# Nanobody substitutions at a helical site on 6-phospho-beta-glucosidase

This site on bacterial 6-phospho-beta-glucosidase mixes two kinds of chemistry. Its helices expose leucine, isoleucine and methionine side chains, which are favourable to bury, right beside acidic and basic groups, which are costly to remove from water unless they find a polar partner. A binder has to accommodate both within a small area.

Target sequence: MSQKLKVVTIGGGSSYTPELLEGFIKRYHELPVSELWLVDVEGGKAKLDIIFDLCQRMIDNAGVPMKLYKTLDRREALKDADFVTTQLRVGQLPARELDERIH

Starting nanobody sequence: EVQLVESGGGLVQPGGSLRLSCAASGGTFSLEIIGWFRQAPGKEREFVAAILQKFDVKAYADSVKGRFTISADNSKNTAYLQMNSLKPEDTAVYYCAKDFGEDNDDWGQGTLVTVSS

Predicted starting complex, target first:
């Protein structure tokens, strides 16, 4: 079995998640992410479901063997995660700057 | 800021068709997730369909899948919702929004669709 890479996105029901996913798809040969988990809270479930559907079709169109998951249970998502990104909503602004500083 | 205006609603018989329009101004339309939502009397606003043109992907609520088609025309900064095989339960005020209305003090008036005999 090839190397397993699990990435977890906290606040994954974000409108910016498709752009993050495009980055992983483009770099798949260099960094073959096997699992991408989109995590949100109960209040964000409706948006999470829509974002998940859009992202799943992006993966299908690209033909990469990345498995996409959604959950409201961040403990389940974070188990054995290799990388964690965060897309927090502060008022009406996303918290993308935290992800950049982590690198 | 992108402003969205809905149009195309009306009264239609069951089994009929309507096309709703969502016209955008003041910004770049193709980089946004544009969605249609609807609200029937006494119910919460619910998702209908979304399009993200940058990646050529669409999503639909299960209740409308196969009957409704979302599309967009970047040259006109307009998204469309083609509604076929309309049912009385499709009666609602329909809204379009960017980013799922997260900054959603900006829900417009919407466009009324009534499906009745």

The structures and binding outcomes described here all come from computation, not measurement. Residues are numbered sequentially along each chain, not by an antibody scheme. Each trial modifies the reference, meaning the best design so far, and is compared with it.

In the starting model, the binder's CDR2 loop lies across target P18, E19, E22, L54, R57 and M58, while CDR3 meets target S15, K47, I50 and I51. Binder I33 in CDR1 rests against target S15 and L54, and binder F47 in the framework covers target I50.

## CDR2 and the contact at target S15

Trial 1 combines A59F with D99E, and computed binding goes down sharply. In the reference, binder A59 sits against target L54, and binder D99 hydrogen-bonds to target S15. The variant cannot be placed reliably, so its contacts are unknown. A phenyl ring may crowd the helix, or the longer acid may overshoot the serine.

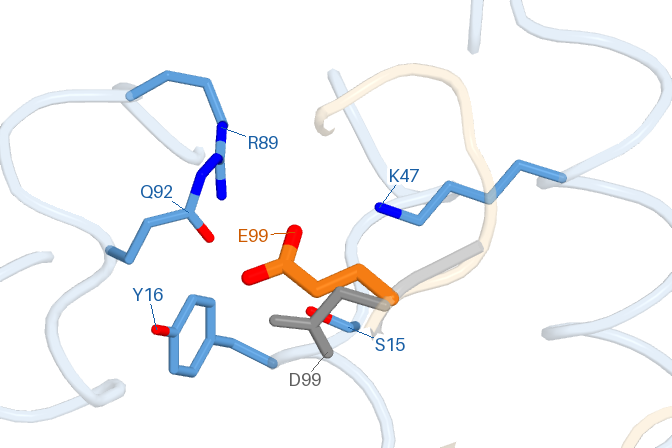
D99E near target S15, K47 and R89, with the old side chain in gray, the new one in orange and target residues in blue. Each close-up shows one of several predicted models, with close polar atoms joined by dashes; the text goes by what most predictions agree on, which may be fewer bonds.

Trial 2, A50V with V57F, gives a poorer predicted binder. Binder V57 fits against target L54, R57 and M58, whereas the phenylalanine lies on target I50, D53 and L54. Binder position 50 remains marginal to the interface, and binder L52 picks up target L54. The larger ring appears to trade a useful fit near target M58 for a less useful one, although the two substitutions are not separated.

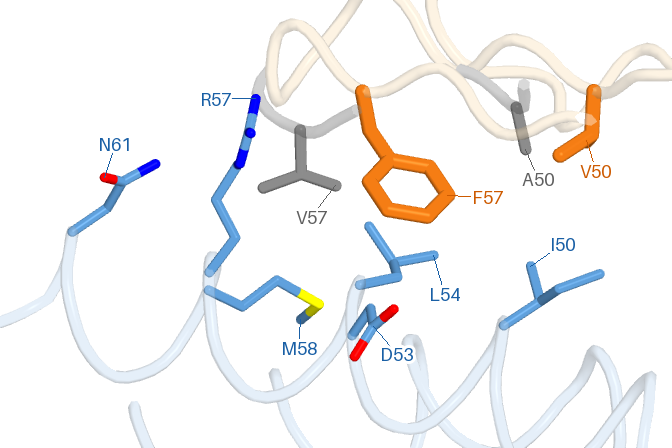
V57F and A50V beside target I50, D53, L54, R57 and M58.

In trial 3, F55Y and A59Y make the modelled interaction weaker. Binder F55 spans target P18, E19, E22 and M58. Tyrosine adds a hydrogen bond to target E22 but gives up P18 and E19, perhaps because the ring moves to accommodate its hydroxyl. Binder Y59 contacts target I50 and D53 instead of L54, and the backbone of binder K58 gains a hydrogen bond to target R57. The new bonds apparently do not repay the displaced packing.

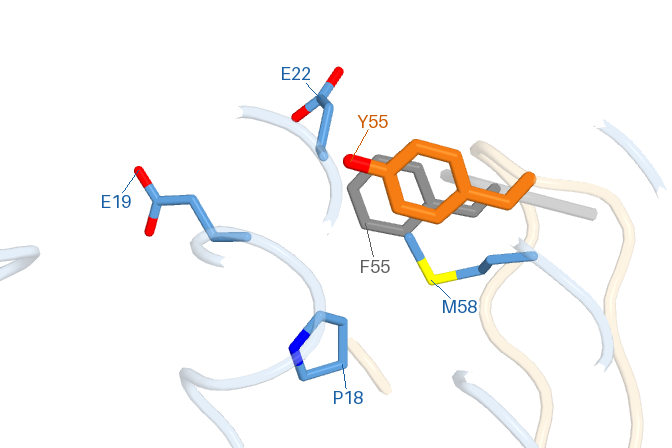
F55Y among target P18, E19, E22 and M58.

Trial 4 introduces L52P and F55L, producing a much poorer predicted binder. Both original side chains touch target P18, and the variant has no dependable docked arrangement. Proline restricts the backbone and may distort CDR2, while leucine lacks the broad face of the ring it replaces.

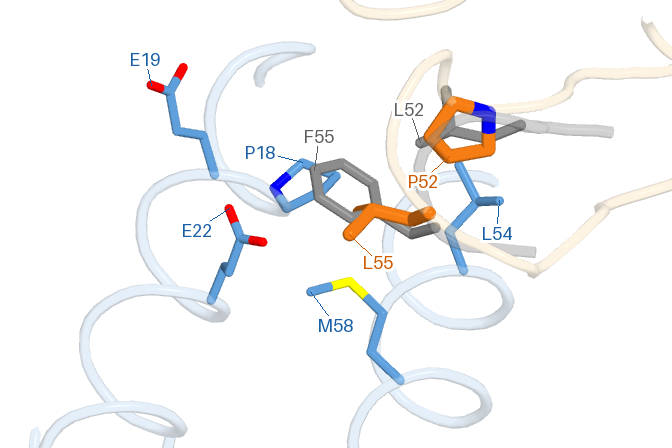
L52P and F55L with target P18, E19, E22, L54 and M58.

## CDR3 around target K47

With F100W and E102R in trial 5, computed binding goes down. Binder F100 lies against target K47, I50 and I51, but the bulkier tryptophan misses I51. Reversing the charge at binder position 102 exchanges a salt bridge to target K47 for one to target D40. Binder F55 also loses its contact with target E19. Either the poorer hydrophobic fit or the redirected charge could be responsible.

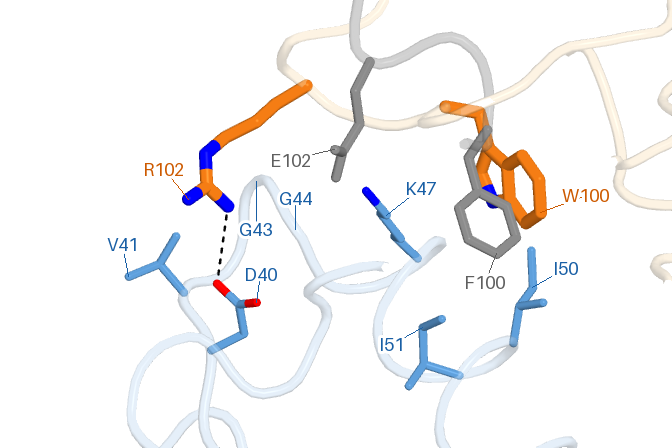
F100W and E102R near target D40, K47, I50 and I51.

## CDR1 and CDR2 over target P18, L54 and M58

Trial 6 pairs A50D with F55L, and the modelled interaction gets much weaker. Binder A50 only grazes target I50 and L54, but an aspartate there would put a charge beside nonpolar side chains, where it may be poorly hydrated. The ring at binder position 55 is removed as well. No trustworthy binding geometry emerges to distinguish these explanations.

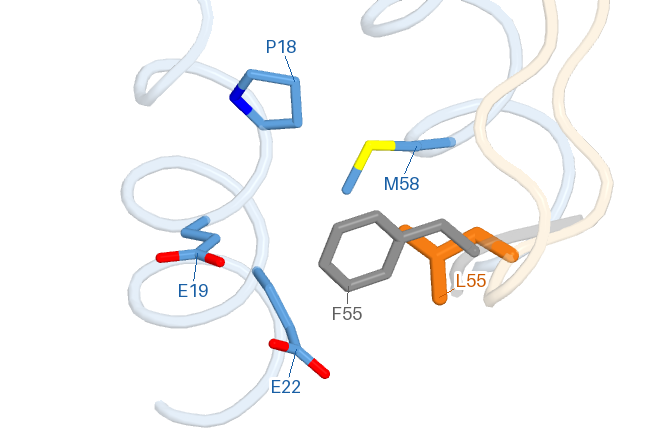
F55L, with the variant laid onto the earlier design's pose, beside target P18, E19, E22 and M58.

Trial 7 makes F55L alongside D56L and yields a poorer predicted binder. Binder L55 retains only target M58, leaving P18, E19 and E22. Binder D56 brushes target N61, whereas its replacement has no lasting contact, and binder A59 adds target D53. Reduced coverage by binder position 55 is the most visible candidate for the decline.

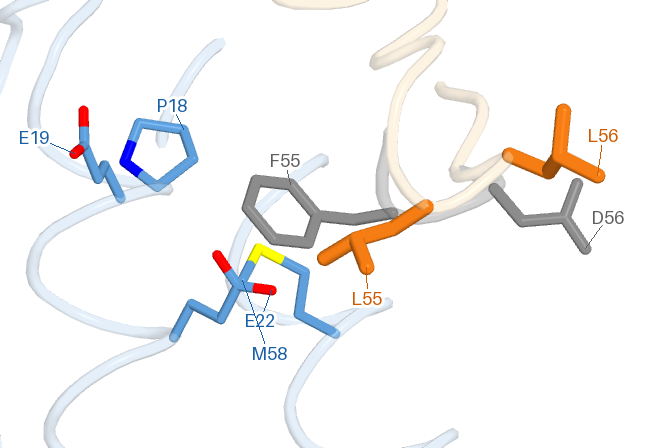
F55L and D56L with target P18, E19, E22 and M58.

In trial 8, I33F and V57N send computed binding steeply down. Both original residues press branched hydrocarbon side chains against target L54, and the variant's placement is too uncertain to assign contacts. Phenylalanine may be too large for the space near target S15, and asparagine's polar amide is probably a poor partner for target L54 and M58.

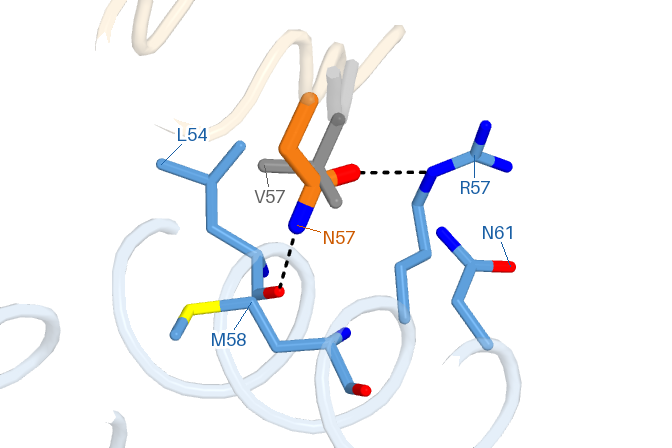
V57N beside target L54, R57, M58 and N61.

Trial 9 combines L52D with G101N, and the modelled interaction gets stronger. Binder L52 rests on target P18, while the aspartate only skims target P18 and L54. Binder position 101 makes no persistent contact before or after. The contacts do not explain the gain, though either substitution might influence loop shape. Both are carried forward in the new reference.

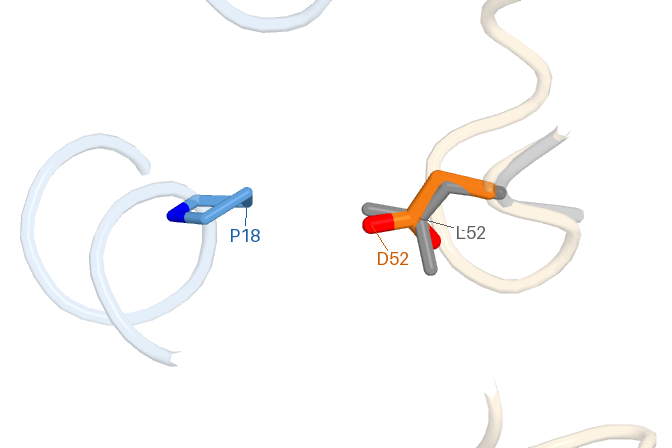
L52D next to target P18.

## Binder positions 100 and 55 on the helical faces

Trial 10, F100S with D103Q, gives a much poorer predicted binder. Serine barely reaches target K47 and leaves the I50 and I51 surface that phenylalanine covers, and the nanobody shifts on the target. Binder position 103 has no stable contact in either form. Loss of the hydrophobic side chain is therefore the likelier cause, although it is not tested alone.

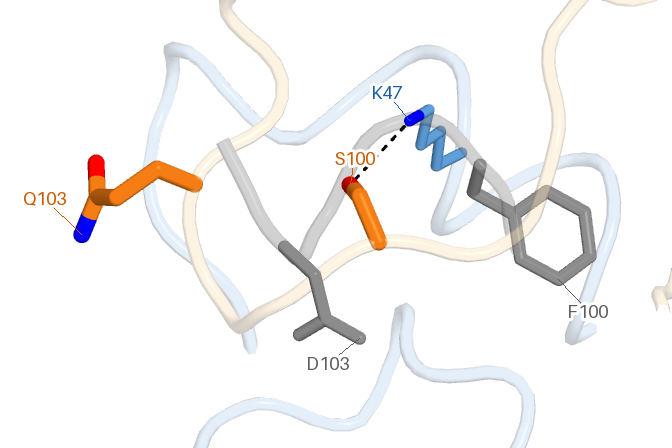
F100S and D103Q near target K47, with the old binder laid onto the new pose.

Trial 11 makes the single substitution F55H, and computed binding goes up. Histidine preserves the packing against target P18, E19, E22 and M58 and adds a hydrogen bond to E22. The neighbouring binder K54 also gains a salt bridge to target E22, a pairing seen in the starting model too. A compact polar ring seems to suit this partly acidic, partly nonpolar patch, supplying the bond that tyrosine offers without surrendering coverage. H55 joins the reference.

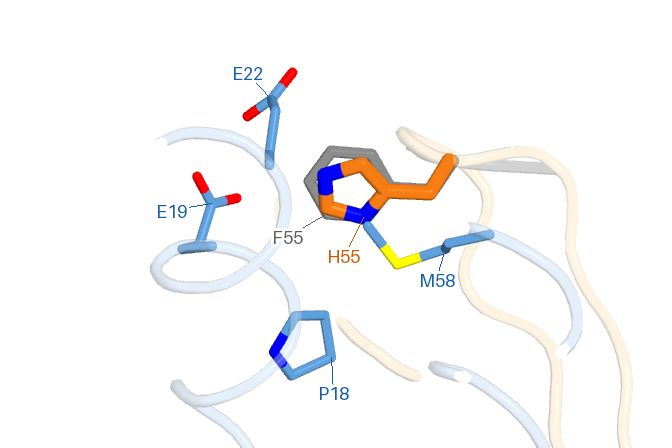
F55H among target P18, E19, E22 and M58.

In trial 12, K54R and F100L produce a better predicted binder. Arginine keeps the salt bridge to target E19, but loses lysine's packing there and its bridge to target E22. Leucine contacts target K47, I50 and I51 just as phenylalanine does, and binder E102 gains packing against target K47. The smaller side chain may let CDR3 settle more closely, but neither substitution can be credited alone. Both pass into the reference.

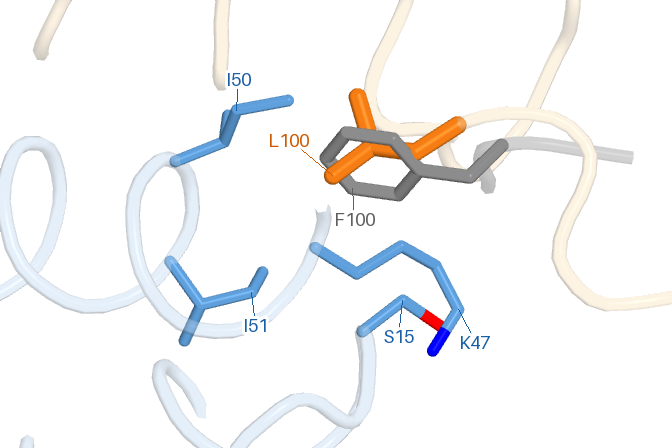
F100L with target S15, K47, I50 and I51.

## The CDR2 flank at target R57 and the loop contacts

Trial 13 pairs A59V with N104Y, and the modelled interaction gets weaker. Valine adds target D53 to the existing L54 contact, while tyrosine loses asparagine's faint contact with target R89. Binder F37 now meets target I50, and the backbones of binder K58 and D99 bond to target R57 and K47, respectively. However, binder E102 loses the packing and hydrogen bonds that it makes with target S15 in the reference. That loss may outweigh the additions.

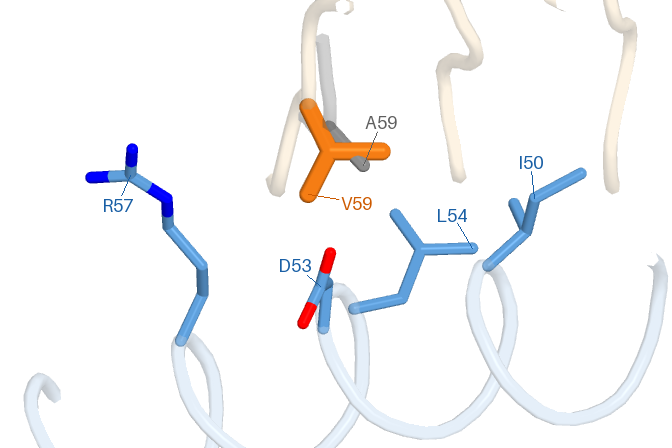
A59V beside target I50, D53, L54 and R57.

K58D and L100V, in trial 14, lower computed binding. Binder K58 lightly touches target L54 and R57, whereas aspartate forms a salt bridge and a backbone hydrogen bond with R57. Valine, shorter than leucine, keeps target K47 and I50 but falls short of I51, and binder E102 stops packing against target S15. An exposed salt bridge often contributes little because water competes for both charges, so the CDR3 losses plausibly dominate.

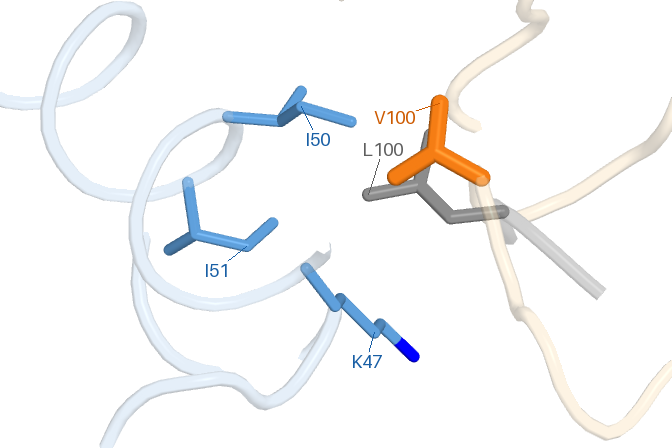
L100V with target K47, I50 and I51.

Trial 15 tests H55I alone and gives a much poorer predicted binder. Isoleucine holds only target M58, abandoning P18, E19 and E22 along with the hydrogen bond. The effect spreads: binder R54 loses its salt bridge to target E19, and binder I33 leaves target L54. This isolated change suggests that histidine both makes its own contacts and helps to position other residues.

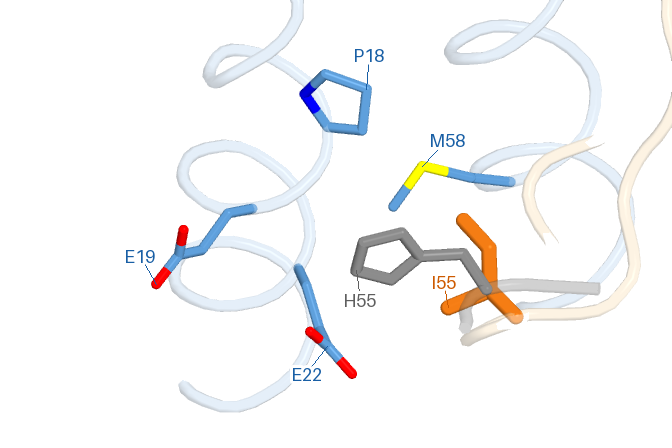
H55I among target P18, E19, E22 and M58.

Trial 16 introduces K58R and K98R, leaving computed binding essentially unchanged. Both preserve positive charge. Binder R58 grazes target L54 and R57 as lysine does, and binder position 98 still has no steady partner. Binder R54 gains a salt bridge to target E22 without evident benefit, and the reference is retained.

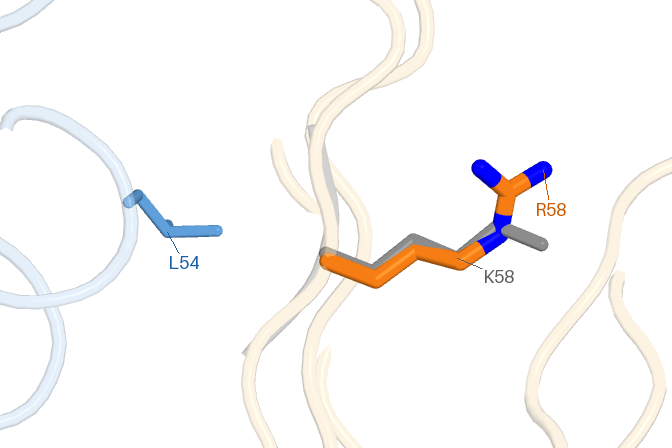
K58R near target L54.

With K58M in trial 17, the modelled interaction stays about as strong. Methionine removes the charge but keeps the same glancing contact with target L54 and R57. Positive charge at this binder position thus appears unimportant, and the substitution is not carried forward.

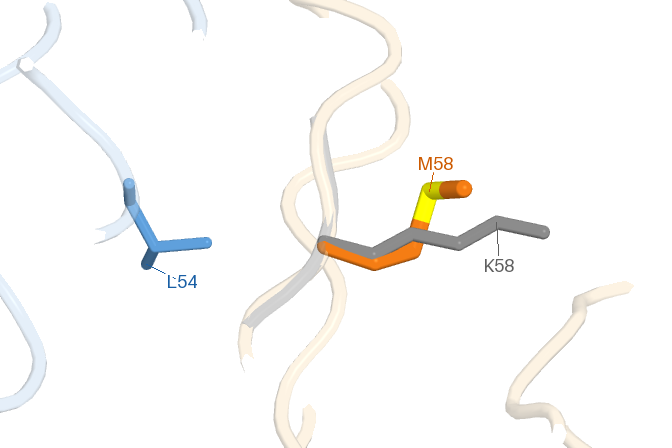
K58M near target L54.

Trial 18 combines K58V with A59M, and computed binding goes down markedly. Binder V58 makes a backbone hydrogen bond to target R57, and methionine extends over target I50 and D53 as well as L54. Binder K65 also comes close to target R57, bringing like charges together. Repulsion, or a long side chain wedged where alanine fits, could explain why added contact does not help.

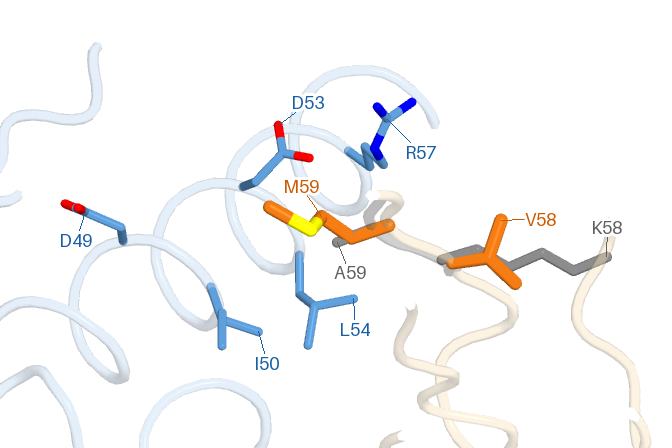
K58V and A59M beside target I50, D53, L54 and R57.

In trial 19, H55L and E102D make the modelled interaction much weaker. Leucine touches target P18, E22 and M58, but loses E19 and the hydrogen bond to E22. In the reference, binder E102 hydrogen-bonds to the side chain and backbone of target S15, lies against target S15, K47 and R89, and bonds to R89 through its own backbone. Aspartate has the same charge but is one methylene shorter, and sustains none of these contacts. Both substitutions probably contribute, and a new salt bridge from binder R54 to target E22 does not compensate.

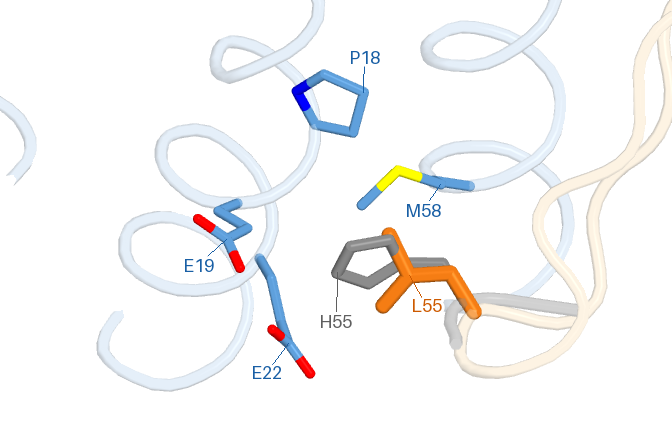
H55L among target P18, E19, E22 and M58.

## The resulting interface

The best design is the reference established in trial 12, carrying L52D, K54R, F55H, F100L and G101N. It is a far better predicted binder than the starting nanobody, and its interface is modelled with confidence.

Final sequence: EVQLVESGGGLVQPGGSLRLSCAASGGTFSLEIIGWFRQAPGKEREFVAAIDQRHDVKAYADSVKGRFTISADNSKNTAYLQMNSLKPEDTAVYYCAKDLNEDNDDWGQGTLVTVSS

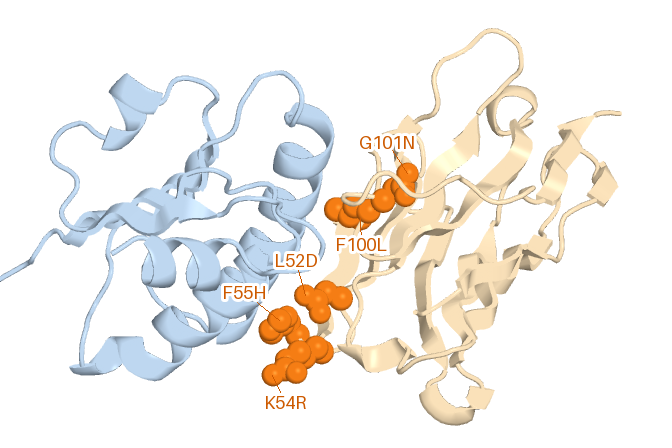
The whole final complex, with the target in pale blue, the binder in pale orange and side chains that differ from the start as orange spheres.

## What the target wants from a binder

The predictions favour a compact, hydrogen-bonding ring at binder position 55, covering target P18, E19 and M58 while bonding to E22. Histidine there is the best-supported preference, since single substitutions isolate it. Beside it, a basic residue at binder position 54 pairs with target E19.

The remaining preferences rest mostly on paired substitutions. Binder position 100 appears to need a hydrophobic side chain that reaches target I51, as leucine and phenylalanine do. Glutamate at binder position 102 has the length to engage target S15, which binder D99 also touches. Binder I33, V57 and A59 cover target L54 with modest nonpolar side chains, and binder F47 covers target I50. Binder D52 and N101 are favoured together for reasons that remain unclear, while binder position 58 tolerates lysine, arginine or methionine.

The models argue against aliphatic residues at binder position 55, against serine, valine or tryptophan at 100, and against shortening or reversing the charge of 102. Every variant that enlarges binder A59 or replaces binder A50 or V57 is also a poorer predicted binder. Across this site, the predictions favour adding polar bonds only where the existing packing is preserved.